The target is a secreted bacterial protein, or possibly one domain of it. The binder, a nanobody, sits on a patch of β-strands and adjoining loops, where hydrophobic side chains lie among glutamines and threonines.

Target sequence: MSTRWRRIGASLAAVGAGLLTAAPGVAAAAPVQPFQIQPAPFGNPNGSFDVPPIRCGFDTGGKTGQVTVTGSRRDRWGCPPFATVQWVNLQTGATGAARLGPGLNGVPPAATLRTGRGQVALVLTTSGIVTPGFATVVVR

Starting nanobody: QLQLVESGGGLVQAGGSLRLSCTASGSSKLMGWFRQGPGKEREFVAYIFVDVGGTYYADSVKGRFTISRDNAKNTLYLQMNSLKSEDTAVYYCAAVYLDGTIRLVWGKGTRVTVSS

Predicted complex (target, then binder):
Amino acid sequence: MSTRWRRIGASLAAVGAGLLTAAPGVAAAAPVQPFQIQPAPFGNPNGSFDVPPIRCGFDTGGKTGQVTVTGSRRDRWGCPPFATVQWVNLQTGATGAARLGPGLNGVPPAATLRTGRGQVALVLTTSGIVTPGFATVVVR
Amino acid sequence: QLQLVESGGGLVQAGGSLRLSCTASGSSKLMGWFRQGPGKEREFVAYIFVDVGGTYYADSVKGRFTISRDNAKNTLYLQMNSLKSEDTAVYYCAAVYLDGTIRLVWGKGTRVTVSS
């Protein structure tokens, strides 16, 4: 004899709906994550007295199938203007390249890559005697 | 001509260990292991950055798997310990080359079956 009422399902739905409003800002943006291997002036990842360190990163919090490469320091600075990023999607075999912006008018250098979903490898190069930066990331 | 040749796959009981090898031709910048389980998309397992030696692992294998490389033999290894049935997959070696343009090369894969 089944005497269970249908209101049990309503209780679970109400609890789930109430908790989704607790973290609106977290859902809107993901932080820039640093490259696993930073580009290194003269092979020195921490820079020197007159050559500052390079700090590039990536952000997957935008549109599906995209990743943005930019600086990983405050306000998205630290990645060189006009750097070249090349990428490969390890699931599809697709490749591409883009150049970061000039870093003018308070806009930090950045490039948005349309990689598709998957595990993506990034290689960043820039002018001068700078070893390449490397990163891997899951793009949703 | 760039080539990757895997070996070391086989049948192993849960809780067991297995060591995969991958011999590469040429000079790569990144080498790694991927796997594809039945009915699943290919997923990364571990990477090693060739020049600097940094290693990175998927959360599902961290603490159980160890990636390493023998520079003299140009050979990549994956030591897999505490194997679970969920680790059953075809394991692929992959290498990323940068010679003007980025290139991805895959091995043919080696099958690992973990029986419970």
């Amino acid at each position: 004899m089944s005497t269970r009422w249908r209101r049990i399902g309503a209780s679970l739905a109400a609890v789930g709906a109430g908790l989704l409003t607790a973290a609106p800002g977290v859902a809107a943006a993901a932080p820039v994550q640093p490259f696993q291997i930073q580009p290194a002036p003269f092979g020195n990842p921490n820079g020197s007295f007159d050559v500052p360190p390079i700090r590039c990163g990536f952000d997957t919090g935008g549109k599906t199938g995209q990743v943005t490469v930019t600086g990983s320091r405050r306000d998205r600075w630290g990645c060189p203007p006009f750097a070249t990023v090349q990428w490969v999607n390890l699931q599809t075999g697709a490749t591409g390249a883009a150049r970061l912006g000039p870093g003018l008018n308070g806009v930090p250098p950045a490039a948005t890559l349309r990689t598709g979903r998957g595990q993506v490898a990034l290689v960043l190069t820039t002018s001068g005697i700078v070893t390449p930066g490397f990163a891997t990331v899951v793009v949703r | 001509q760039l080539q990757l040749v895997e070996s070391g796959g086989g049948l192993v009981q849960a809780g067991g260990s297995l060591r995969l090898s991958c011999t590469a031709s040429g000079s790569s910048k990144l080498m790694g292991w991927f796997r594809q389980g039945p009915g699943k998309e290919r997923e990364f397992v571990a990477y090693i950055f060739v020049d600097v030696g940094g290693t990175y692992y998927a959360d599902s294998v961290k603490g159980r798997f160890t990636i390493s490389r023998d520079n003299a033999k140009n050979t990549l290894y994956l030591q897999m310990n505490s194997l679970k049935s969920e680790d059953t997959a075809v394991y692929y070696c992959a290498a990323v080359y940068l010679d003007g343009t980025i290139r991805l090369v895959w091995g043919k894969g080696t099958r690992v079956t973990v029986s419970s």

All structures and binding effects here are computed, and none has been measured. Numbering runs sequentially along each chain and follows no antibody scheme. Each round modifies the best design so far, the incumbent, and is compared with it.

Round 1 tries I102→S, and the predicted effect is strongly negative. The binder's I102 lies against target Q86, W87, V88, T95 and V123, with a backbone hydrogen bond to Q86. With serine, the nanobody cannot be placed reliably. A small polar side chain probably leaves too much of this strand surface uncovered.

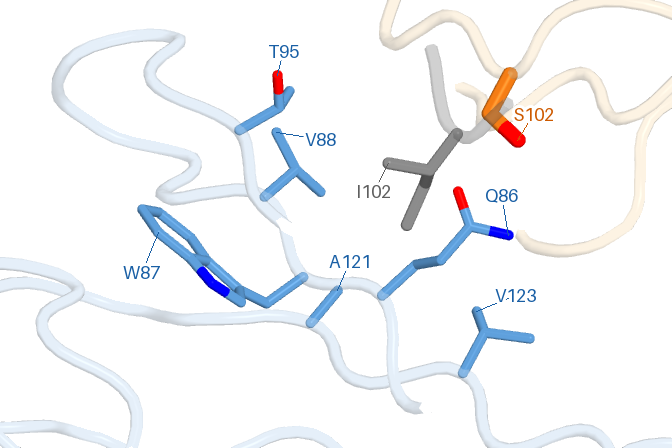
I102→S overlaid on the earlier pose near target Q86, W87, V88 and V123, with the old side chain gray, the new one orange and target residues blue. Here and below, any dashes link polar atoms that lie close in one sampled model; the text counts only contacts that most of the models share.

In round 2, L104→N scores below the incumbent. The leucine covers target V88 and L90, whereas the asparagine variant has no dependable binding mode. The two side chains are similar in size, so the likely problem is an amide facing nonpolar neighbors.

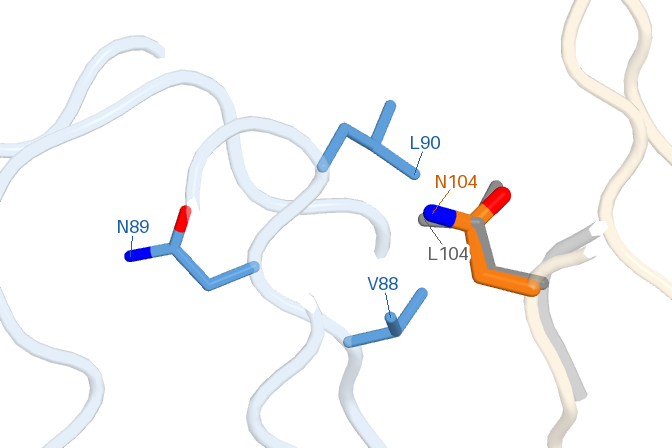
L104→N beside target V88, N89 and L90.

Round 3 brings L98→Y, which the calculation favors. Leucine touches only target V123, while tyrosine also reaches T125 and P132, suggesting that the ring covers surface the shorter residue misses. Elsewhere, binder V96 gains contact with target A121, and binder I102 with A121 and L122. Y98 is carried forward.

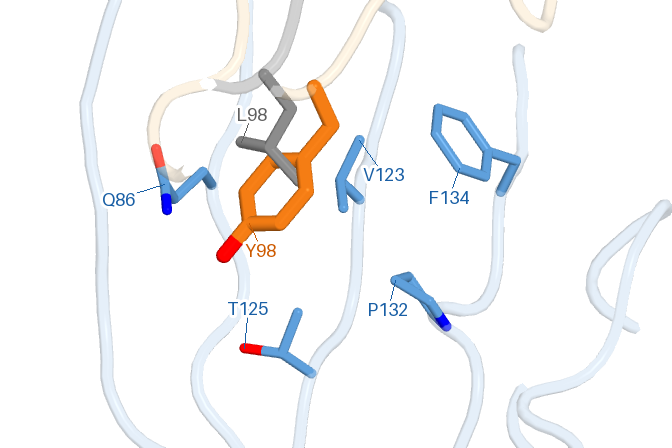
L98→Y with target V123, T125 and P132.

Round 4 combines Y47→F with I102→S and is predicted to be severely damaging. In the incumbent, Y47 rests on target Q119 and T136 and I102 spans the strands, but the variant has no trustworthy pose. The serine was very costly alone, so little can be concluded about removing the tyrosine hydroxyl.

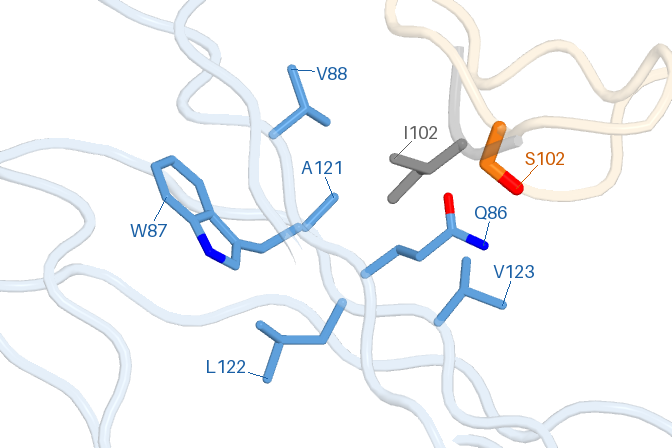
I102→S overlaid on the earlier pose near target Q86, V88, A121 and V123.

The replacement in round 5, V96→L, scores far below the incumbent. Valine touches target L90 and A121. Leucine keeps only A121, and binder I102 loses its contacts with target A121 and L122. Although still hydrophobic, the longer side chain may crowd this spot and disturb the packing next to it.

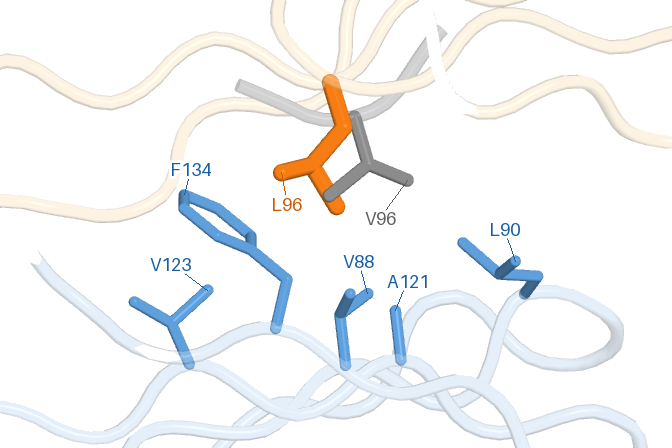
V96→L among target V88, L90 and A121.

Round 6 tests I102→F, which is heavily disfavored by the calculation. Isoleucine fits against target Q86 through V88 and A121 through V123, while phenylalanine yields no convincing complex. Taken with the serine result, this suggests that shape matters here as well as hydrophobicity.

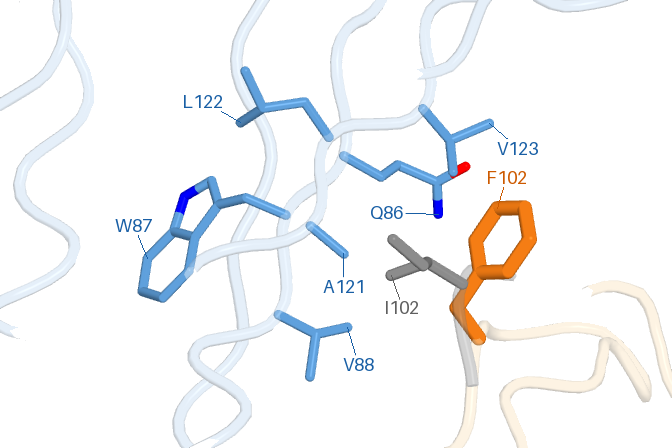
I102→F against target Q86, W87, V88 and V123.

Round 7 pairs Y56→T with L104→I, and the predicted effect is negative. Binder position 56 gives up a glancing contact with target Q36, while isoleucine at 104 still meets target V88 and L90. Binder Y47 even gains a hydrogen bond to target T136. These contacts do not clearly explain the decline, and neither replacement can be singled out.

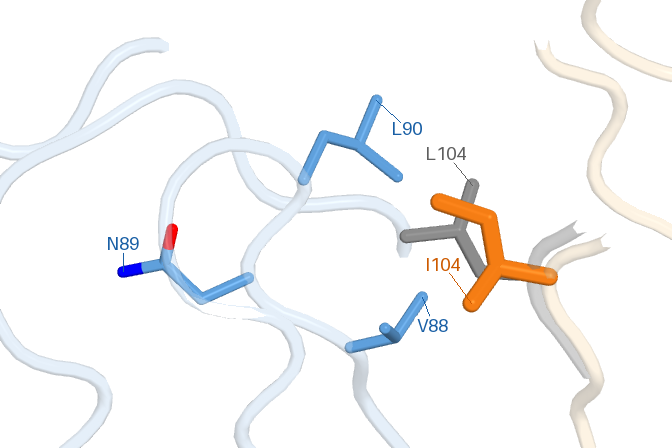
L104→I beside target V88, N89 and L90.

In round 8, L104→F is predicted to be highly damaging. Leucine's fit on target V88 and L90 gives way to an uncertain placement of the nanobody. The rigid aromatic ring is plausibly too bulky for that space.

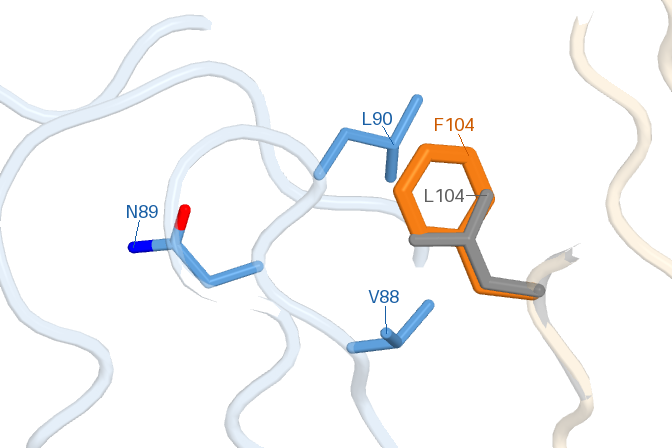
L104→F overlaid on the earlier pose by target V88 and L90.

Round 9 makes Y47→L and L104→W, and the pair scores far below the incumbent. The old residues touch target Q119 and T136, and V88 and L90, respectively. No reliable pose shows what the new ones do. Tryptophan may repeat the trouble with phenylalanine, though the change at 47 could contribute.

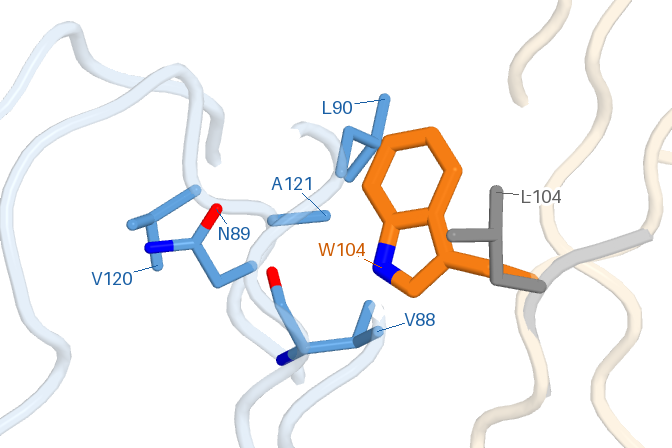
L104→W overlaid on the earlier pose by target V88, L90 and A121.

For round 10, F49→I comes with Y98→N, and the calculation strongly disfavors them. Binder F49 covers target Q36, I37 and F134 through T136, while Y98 covers V123, T125 and P132. With both rings gone, the predicted complex is unreliable. Lost packing is a reasonable guess, but its cost cannot be divided between the two.

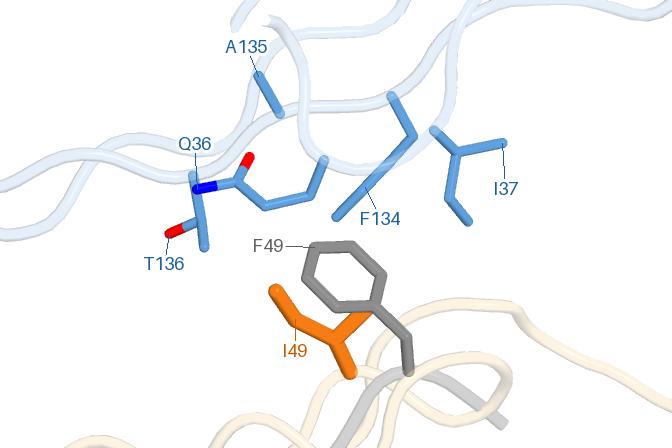
F49→I near target Q36, I37, F134 and T136.

Round 11 introduces Y47→D, and the predicted effect is positive. Where tyrosine leans on target Q119 and T136, aspartate forms a hydrogen bond to T136, and binder Y56 now touches that threonine too. A short hydrogen-bond acceptor seems to suit this polar part of the site. D47 joins Y98 in the incumbent.

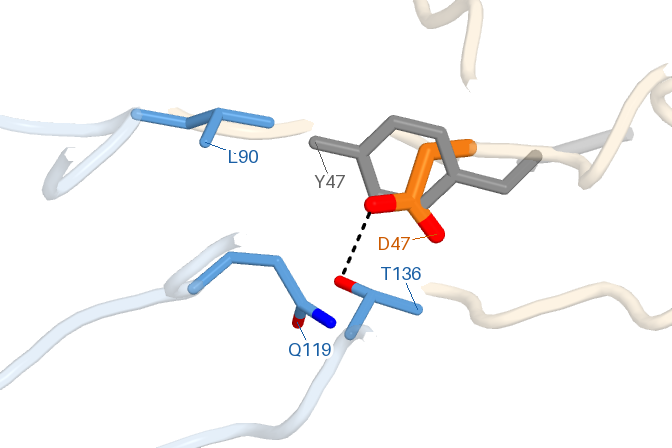
Y47→D with target L90, Q119 and T136.

In round 12, K29→V plus D47→F scores below the incumbent. Binder position 29 touches target F134 either way, while position 47 trades its hydrogen bond to target T136 for contact with L90. Losing the polar interaction would fit the previous round, but the valine's share is unknown.

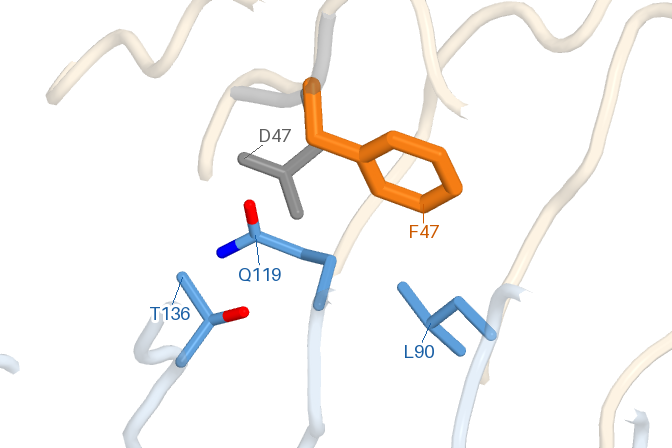
D47→F with target L90, Q119 and T136.

Round 13 tries Y98→E, with a strongly negative predicted effect. Tyrosine at this stage contacts target V123, T125, P132 and F134, and glutamate retains only V123 and F134. It probably suffers both from covering less surface and from putting a charge against hydrophobic side chains.

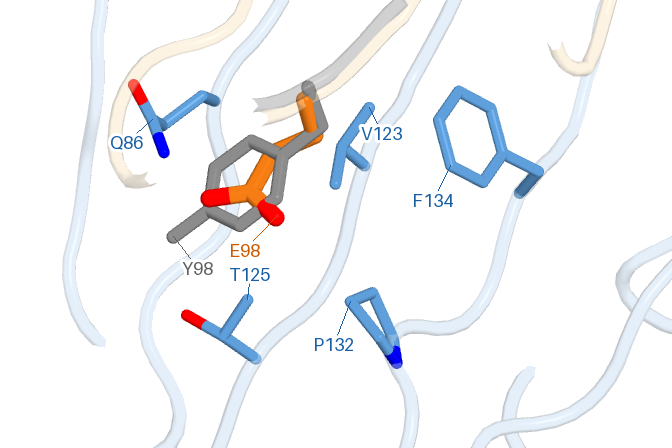
Y98→E near target V123, T125, P132 and F134.

Round 14 combines F49→L and V52→T, which together are predicted to be advantageous. Leucine keeps target Q36, F134 and T136 but releases I37 and A135, and threonine settles against I37, which valine only grazed. Binder D51 also reaches I37, and binder L30 meets F134 as Y98 leaves it. The hydrogen bond from D47 moves from target T136 to Q119. The gain may come from this broader rearrangement, and both replacements are kept without either earning separate credit.

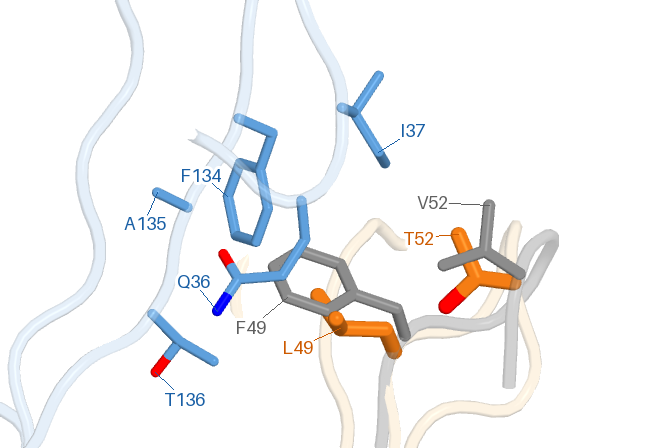
F49→L and V52→T near target Q36, I37, F134 and T136.

In round 15, I102→V is disfavored by the calculation. Valine preserves the backbone hydrogen bond to target Q86 and much of the packing, but no longer reaches A121 or L122. Isoleucine's extra carbon appears to help bridge the two strands.

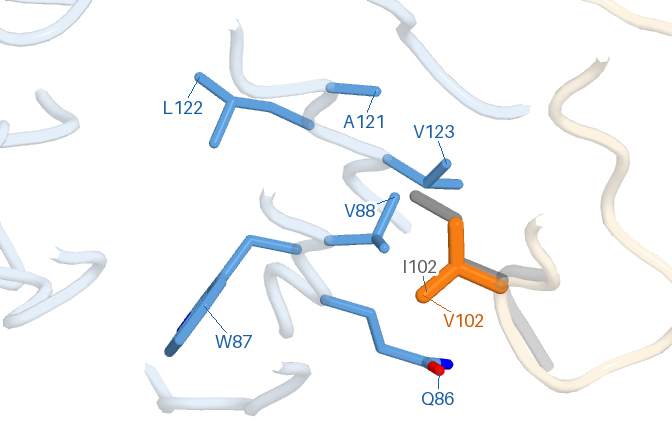
I102→V with target Q86, V88, A121 and L122.

Round 16 tests Y56→M with T101→L, and the pair is predicted to be tolerated, scoring about level with the incumbent. Binder position 56 shifts from target V138 to T136, and position 101 only brushes target Q86 with either side chain. Neither replacement is adopted.

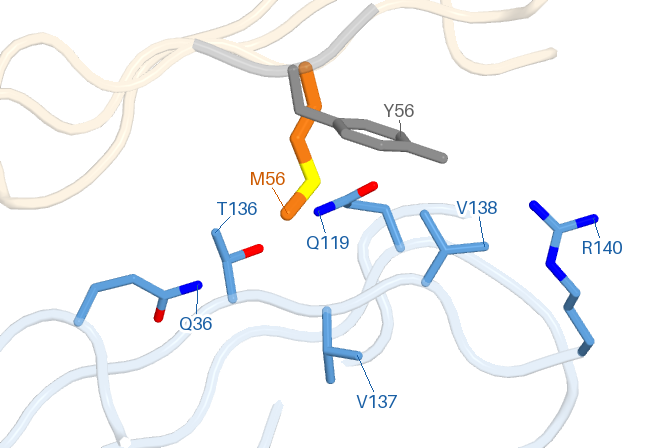
Y56→M near target T136 and V138.

The best design overall comes from round 14 and carries Y47→D, F49→L, V52→T and L98→Y. It scores far above the start, and its interface is predicted with confidence.

Best design: QLQLVESGGGLVQAGGSLRLSCTASGSSKLMGWFRQGPGKEREFVADILVDTGGTYYADSVKGRFTISRDNAKNTLYLQMNSLKSEDTAVYYCAAVYYDGTIRLVWGKGTRVTVSS

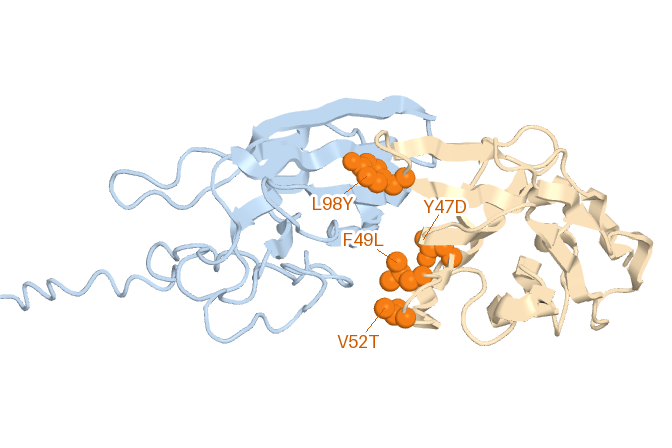
The whole complex, with the target pale blue, the binder pale orange and the side chains that differ from the start as orange spheres.

Against this target, the predictions favor a closely fitted aliphatic center: binder V96, I102 and L104 over target V88, L90 and A121 through V123, with backbone hydrogen bonds from binder G100 and I102 to target Q86. Avoid the polar and aromatic replacements tried at 102 and 104. Size seems to matter down to a single carbon, since both leucine at 96 and valine at 102 are disfavored.

Around that center, the calculation prefers tyrosine at binder position 98, reaching across target V123, T125 and P132, and strongly disfavors glutamate there. An acidic side chain fits better at 47, where aspartate can accept a hydrogen bond from target Q119 or T136. Binder L49 and T52 are favored as a pair beside target Q36, I37 and F134, while 56 and 101 appear to allow some variation, on the evidence of one combined test.